Client: The site on peptide deformylase mixes greasy patches, charged side chains and loops with exposed backbone. How can a minibinder cover such a surface without leaving polar groups buried and unpaired?

The target sequence is: MALRNIRQMGDPVLSKKSKEIKEMTLRIEELIEDMFDTMYEAGGVGLAAPQVGILKRLVVIDCSPEGDEPIVLINPEIIETSGEQTGYEGCLSLPGKSGIVTRPSYVKVRALNENMEEVELEGTELLARAFCHEIEHLDGHMYVEKVEGELVDASSIKEELEEEQ

The starting binder, 80 residues long, is: SIAEENQDALEVARQLLEKAPPGDDNFMFFLSQILYVLRQHGEEGLEVLREIQRIAEERSHKRAAFAAKFNIEFVERQLQ

Here is the predicted structure of the unmutated complex.
Amino acid sequence: MALRNIRQMGDPVLSKKSKEIKEMTLRIEELIEDMFDTMYEAGGVGLAAPQVGILKRLVVIDCSPEGDEPIVLINPEIIETSGEQTGYEGCLSLPGKSGIVTRPSYVKVRALNENMEEVELEGTELLARAFCHEIEHLDGHMYVEKVEGELVDASSIKEELEEEQ
Amino acid sequence: SIAEENQDALEVARQLLEKAPPGDDNFMFFLSQILYVLRQHGEEGLEVLREIQRIAEERSHKRAAFAAKFNIEFVERQLQ
């Protein structure tokens, strides 16, 4: 389908709360396809509809090693978390930056799938982080609110990695 | 400069790919930012994207190789 423009930090759309999707429509089906295309082309593992300027509670994720396990989350809600993991996050709406964020290491999400059927999905590690990161966008929040320390430039972090070793 | 930024990006990507065990993709949130920066740099960025793809394939980081491929194709379309 078509690539969508990824809205950048500072754009008011990213600070607004997204609205629930009540029924599947052709426009939402196209949006899902476009969001996946946009996510994959950007090399990301997840994307939320506000990031493409659409204030709907829709998230797309693919954390699989081969890029072949797409996940659609409509009206998602995190219903269980446990554990902790600390590591770098980045966002396609703040390109070239990264920061350290602590998230649950296990997350369970209740959502509707692309057929508007209720599902519960569990994630650990990268997927758990993606669930938290993307769902927060639906409430107008970005990972920078939770960064420990300072944001760093992704292209220049080499010096910091060497110092820690 | 763009050349310095490209070289720094390559070194960070190389270290991420070399430190992670084969098949471990936890670094993808960070790597995706590096790839995005590189794809903005036209032909010079494309050369680095291809090197990152080669390293990812050599290290059996399939998700990283897949992400690099998409960014390479993006730049190739822009250059046509």
């Amino acid at each position: 389908m078509a690539l969508r423009n990824i809205r950048q930090m500072g754009d008011p759309v990213l600070s607004k709360k997204s609205k629930e999707i009540k029924e599947m429509t052709l426009r939402i089906e196209e949006l899902i396809e476009d969001m996946f295309d946009t996510m994959y082309e950007a090399g990301g593992v997840g994307l939320a509809a506000p990031q493409v300027g659409i204030l709907k509670r829709l998230v797309v994720i693919d954390c699989s090693p081969e890029g072949d396990e797409p996940i659609v989350l409509i009206n998602p809600e995190i219903i269980e978390t446990s554990g902790e993991q600390t590591g770098y996050e980045g966002c396609l709406s703040l390109p070239g930056k990264s920061g350290i964020v602590t998230r649950p290491s296990y997350v369970k999400v209740r959502a509707l799938n692309e057929n508007m059927e209720e599902v519960e999905l569990e994630g650990t590690e990268l997927l758990a982080r993606a669930f938290c990161h993307e769902i927060e966008h639906l409430d107008g929040h970005m990972y920078v609110e939770k960064v420990e320390g300072e944001l760093v430039d992704a292209s220049s972090i080499k010096e910091e990695l060497e110092e820690e070793q | 400069s763009i050349a310095e930024e490209n070289q720094d990006a390559l070194e960070v990507a190389r270290q991420l790919l070399e430190k992670a065990p084969p098949g471990d993709d936890n670094f993808m949130f960070f790597l995706s930012q590096i790839l995005y920066v590189l794809r903005q740099h036209g032909e010079e960025g494309l050369e680095v994207l291809r090197e990152i793809q080669r390293i990812a394939e050599e290290r059996s980081h399939k998700r990283a190789a897949f992400a690099a491929k998409f960014n390479i194709e993006f730049v190739e379309r822009q250059l046509q």

Consultant: We can compare each variant with the parent sequence, meaning the best design up to that point. All structures and binding outcomes here are computed, not measured.

Client: What about changing the binder's D to L at position 8 and Q to K at position 33? D8 grazes target S155 and S156, while Q33 rests on target G90 and hydrogen-bonds to the backbone of C91 and G96.

Consultant: The pair is predicted to be severely damaging, and no reliable pose emerges. Lysine may fit poorly against that loop, though either change could be responsible.

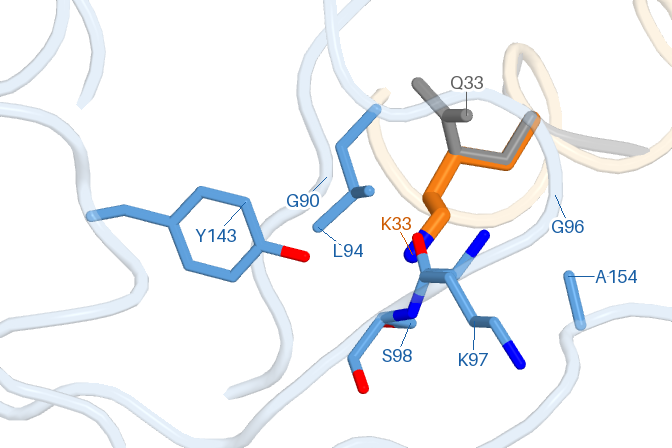
Q to K at position 33, overlaid on the parent's pose near target G90 and G96, with the old side chain gray, the new one orange and target residues blue. In every panel, a dashed line is a polar contact in that particular model; the text counts only contacts that most of the models share.

Client: And D to N at position 8 with R to Q at position 63? R63, in helix 4, touches target P65 and bonds to the backbone of G44, D62 and S64.

Consultant: This variant underperforms badly in silico, with no dependable pose. Since D8 makes so little contact, I suspect the loss of arginine, whose charged tip suits backbone carbonyls.

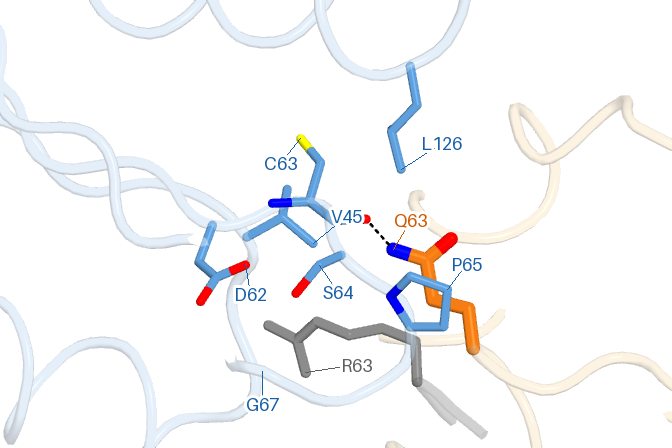
R to Q at position 63, near target D62, S64 and P65.

Client: Take R to Q at position 39 and F to Q at position 66. R39 bonds to the backbone of target E41, and F66 lies against target Y40 and G67.

Consultant: Together they are predicted to be harmful. The binder's placement becomes uncertain, so lost aromatic packing is only a possible reason.

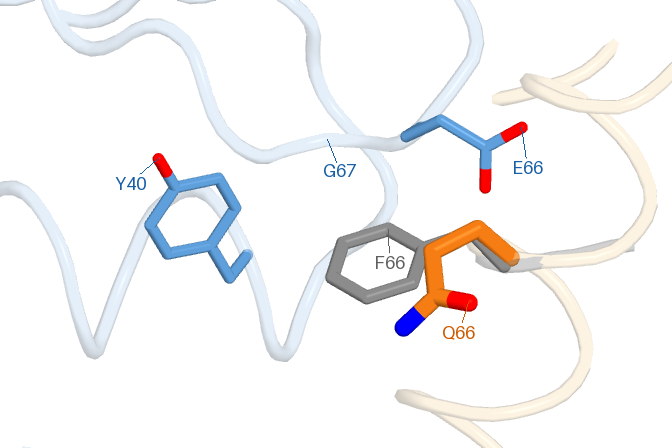
F to Q at position 66, beside target Y40 and G67.

Client: What if F to Q at position 66 comes with Q to L at position 15? Q15 only brushes target L161 and E162.

Consultant: That also underperforms in silico and lacks a trustworthy pose. The shared change suggests that the binder's F66 ring matters.

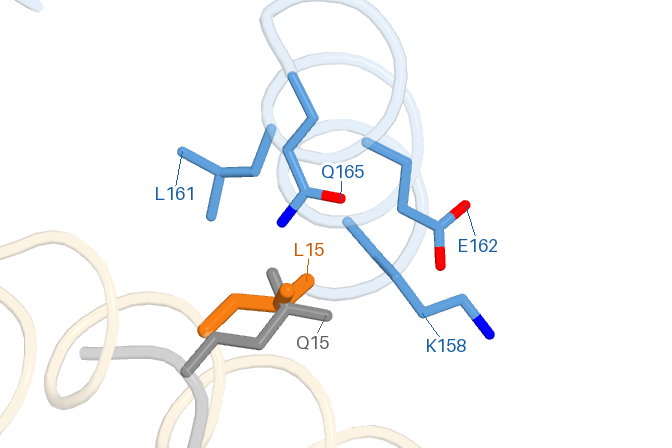
Q to L at position 15, near target L161 and E162.

Client: How about V to M at position 12 and F to Y at position 74? V12 meets target I157, K158 and L161, while F74 hardly reaches target E41.

Consultant: These are predicted to be tolerated, without gain, so the parent sequence stays. M12 contacts target I157 and E160, and Y74 leans on target E41, apparently an even trade.

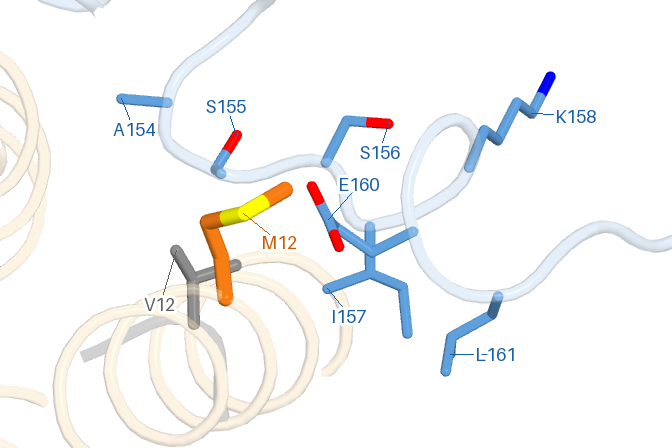
V to M at position 12, by target I157, E160 and L161.

Client: And E to L at position 11 with D to N at position 25? E11 touches target K158, and D25, in a loop, skims target P65 and L126.

Consultant: The pair is predicted to be harmless but no better, and is not kept. N25 bonds to the backbone of target C63 and S64, while L11 has no steady partner and binder R39 loses its backbone bond. Gains and losses may cancel.

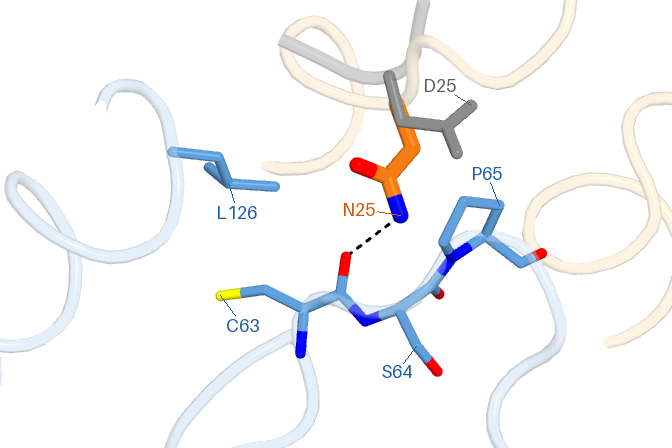
D to N at position 25, near target C63 and S64.

Client: Consider F to Y at position 29 with R to Q at position 39, both in helix 2. F29 sits among target V45, E89, L126, R129, A130 and H133, and R39 bonds to the backbone of target E41.

Consultant: This variant outperforms the parent sequence in silico by a wide margin and replaces it. Y29 keeps those neighbors, adding a hydrogen bond to target E134 and a backbone-to-backbone bond with G90. Q39 preserves the bond to target E41. A better-seated helix may explain the gain, but neither change can take sole credit.

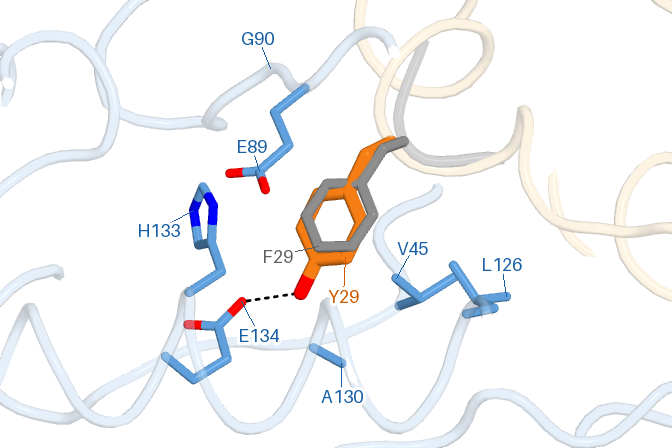
F to Y at position 29, among target V45, G90, H133 and E134.

Client: From there, what of Q to L at position 15 and Q to S at position 33? Q15 lightly touches target K158, L161 and E162. Q33 still engages target G90, C91 and G96.

Consultant: The combination is predicted to be advantageous and is carried forward. L15 settles against target L161, and S33 retains the backbone bond to target G96. Plausibly leucine adds a hydrophobic contact while serine suffices at the loop.

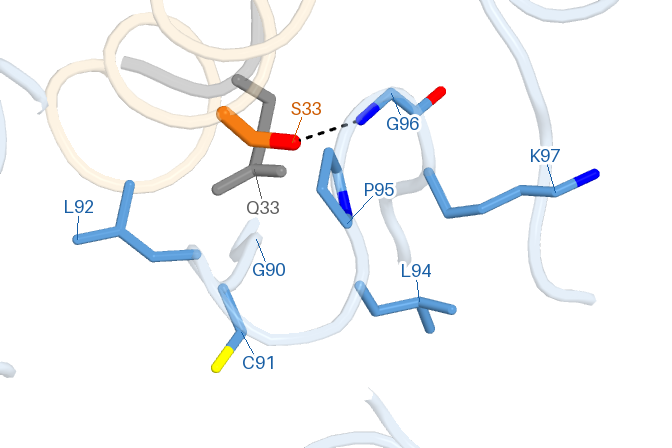
Q to S at position 33, beside target G90, C91 and G96.

Client: What follows from L to T at position 15 and N to H at position 71? L15 contacts target L161, and N71 bonds to the backbone of target A42.

Consultant: They are predicted to be very harmful. Both contacts persist, and H71 also presses on target A42 and G43, but binder Q39 loses its bond to target E41 and binder F74 leaves target L3. Histidine may crowd this region, or threonine may offer too little greasy surface.

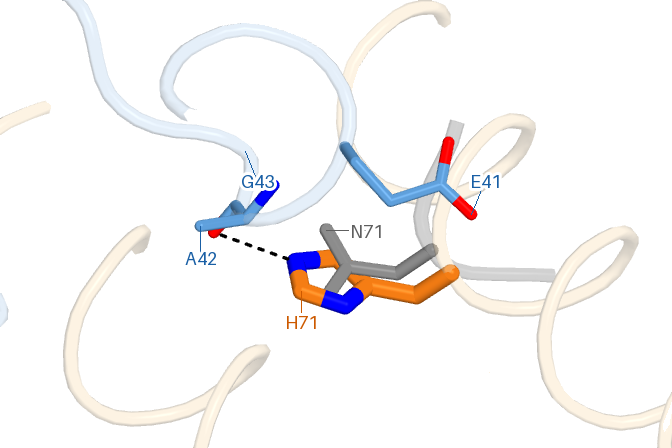
N to H at position 71, near target E41, A42 and G43.

Client: Suppose we take F to E at position 30 and Q to R at position 39. F30 lies against target Y88, S98 and I157, and Q39 holds the backbone of target E41.

Consultant: In silico, this underperforms heavily. E30 keeps only target Y88, while R39 adds a salt bridge to target E41. Putting a carboxylate in a largely hydrophobic patch probably costs more than that bridge returns.

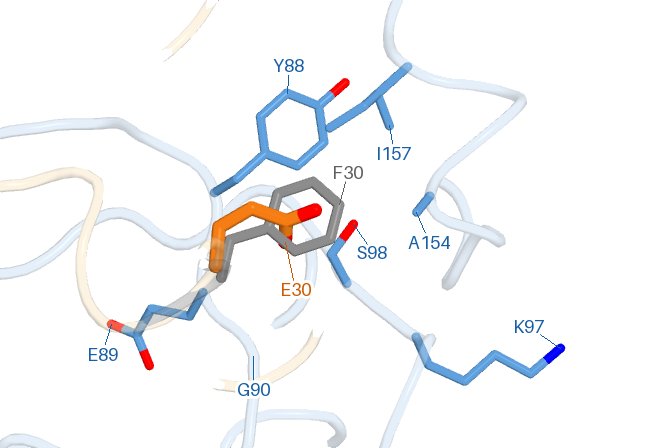
F to E at position 30, by target Y88, S98 and I157.

Client: In helix 1, what about A to L at position 9 and E to R at position 11? A9 now scarcely meets target A154, and E11 rests on target K158.

Consultant: These changes are predicted to be helpful, and both enter the parent sequence. L9 covers target A154 and S155, and binder F30 regains target A154. R11 stays against target K158 despite their like charges, so added packing seems the likelier explanation.

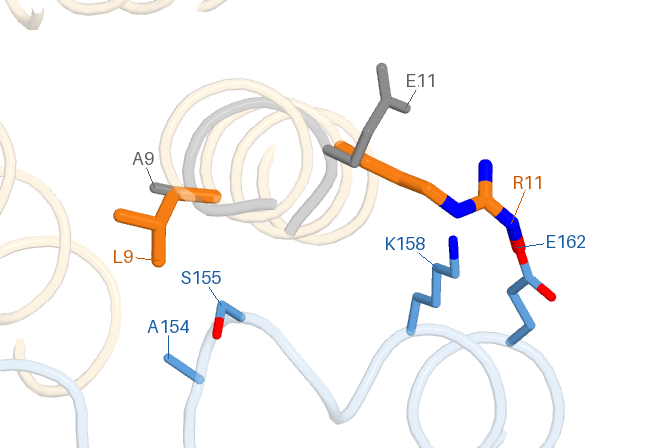
A to L at position 9 and E to R at position 11, near target A154, S155 and K158.

Client: And L to E at position 15 with N to S at position 71? L15 still touches target L161, and N71 the backbone of target A42.

Consultant: That variant underperforms in silico. E15 remains on target L161, but S71 loses the hydrogen bond and only grazes target E41 and G43. Serine may be too short, and glutamate a poor partner for leucine.

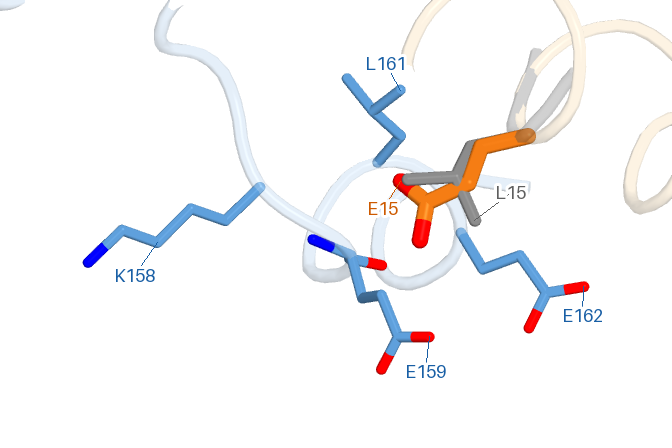
L to E at position 15, near target L161 and E162.

Client: How do Y to W at position 36 and R to D at position 63 fare? Y36 contacts target I6, A42, L92 and P95. R63 touches target V45 and P65 and bonds to the backbone of G44, D62 and S64.

Consultant: They are predicted to be highly damaging, leaving no credible pose. Aspartate cannot donate those bonds and may be repelled by the acidic loop, although tryptophan's bulk could contribute.

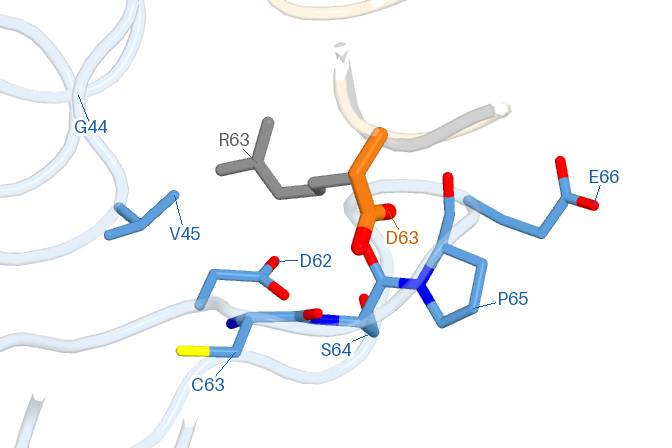
R to D at position 63, overlaid on the parent's pose near target G44, D62 and S64.

Client: What about L to F at position 16 and Y to M at position 29? L16 touches target L161, while Y29 fills the pocket around target V45 and H133 and bonds to E134.

Consultant: The pair is predicted to be tolerated, and the parent sequence stands. F16 shifts to target Y88. M29 keeps most pocket contacts and the backbone bond with target G90, but loses L126 and E134. Filling the pocket may therefore matter more than tyrosine's hydroxyl, unless F16 compensates.

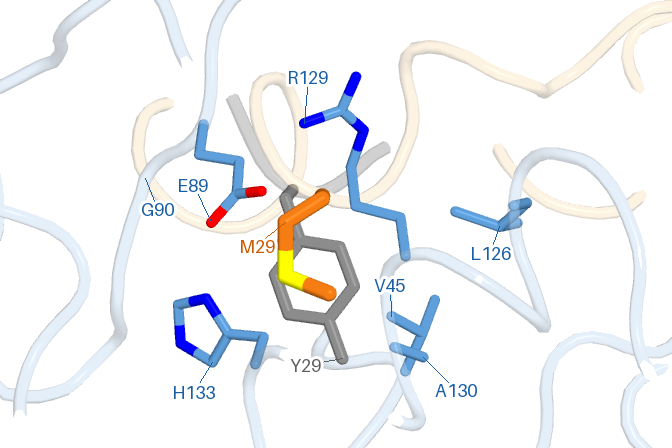
Y to M at position 29, among target V45, E89 and H133.

Client: Then Y to R at position 36 with R to M at position 77? Y36 lies on target I6, A42, L92 and P95, and R77 forms a salt bridge with target E41.

Consultant: This is predicted to be harmful. R36 keeps those neighbors except I6, and M77 makes no lasting contact. The missing bridge or a charge on a greasy patch could explain it.

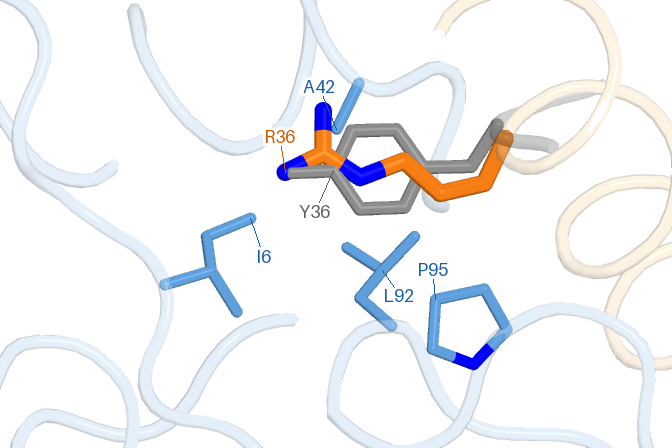
Y to R at position 36, by target I6, A42, L92 and P95.

Client: Consider F to I at position 30 and R to K at position 63. F30 meets target Y88, S98, A154 and I157, while R63 bonds to the backbone of target G44, D62 and S64.

Consultant: The variant comes out about level in silico and is not adopted. I30 retains target Y88 and S98, and K63 still bonds to target D62 and S64. Preserving hydrophobicity at one position and positive charge at the other seems sufficient.

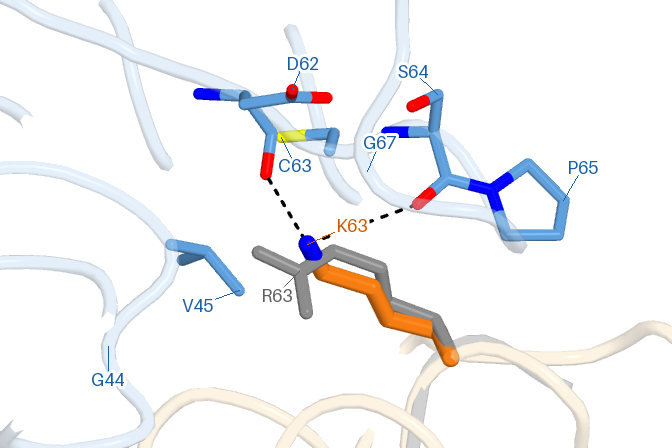
R to K at position 63, near target D62, S64 and P65.

Client: And Y to I at position 36 with F to R at position 70? Y36 covers the patch around target I6 and L92, and F70 rests on target Y40 and E41.

Consultant: Predicted to be harmless, with no clear gain, these leave the parent sequence unchanged. I36 holds target A42, L92 and P95, suggesting that a smaller hydrophobic residue serves. R70 keeps the old contacts and adds a salt bridge to target E41.

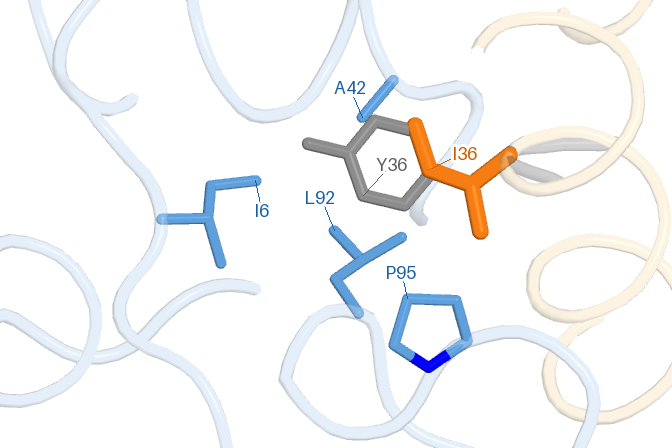
Y to I at position 36, by target A42, L92 and P95.

Client: What of F to K at position 30 and F to D at position 70? F30 sits on the patch around target Y88 and I157, and F70 on target Y40 and E41.

Consultant: The variant underperforms sharply in silico, with no convincing pose to inspect. Lysine may resist burial, and aspartate may repel target E41.

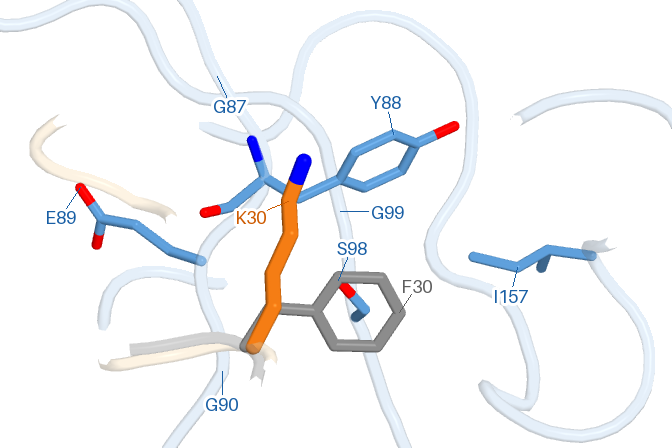
F to K at position 30, overlaid on the parent's pose near target Y88, S98 and I157.

Client: Which design is best overall?

Consultant: The predictions favor this sequence: SIAEENQDLLRVARLLLEKAPPGDDNFMYFLSSILYVLQQHGEEGLEVLREIQRIAEERSHKRAAFAAKFNIEFVERQLQ

It carries A to L at position 9, E to R at position 11, Q to L at position 15, F to Y at position 29, Q to S at position 33 and R to Q at position 39. It far outperforms the start in silico, with a confidently modelled interface.

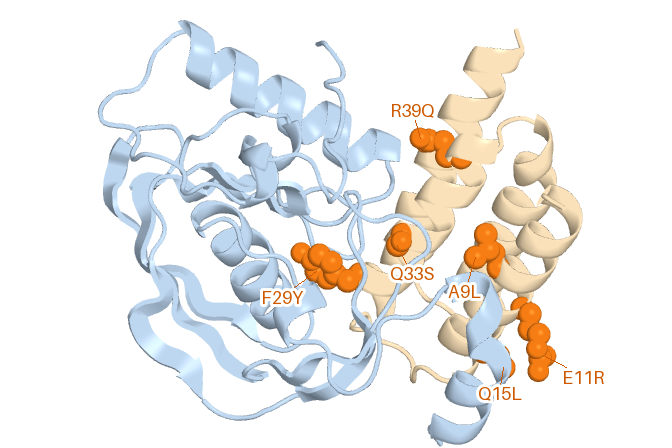
The final complex, with the target pale blue, the binder pale orange and side chains that differ from the start as orange spheres.

Client: So what does this target want from a binder?

Consultant: The changes come in pairs, so individual preferences are inferred. In helix 2, the predictions favor tyrosine at position 29, with methionine tolerated, hydrophobic residues at 30 and 36, small polar serine at 33 and glutamine at 39. In helix 1, they favor leucines at 9 and 15 against the target helix bearing A154 and L161.

In helix 4, they favor arginine or lysine at 63 and asparagine at 71 to bond with exposed target backbone, phenylalanine at 66 against target Y40, and phenylalanine or arginine at 70 and arginine at 77 near target E41. They argue against charge at 30 or 36, lysine at 33, polar residues at 15 or 66, aspartate at 70, and giving up the positive charge at 63.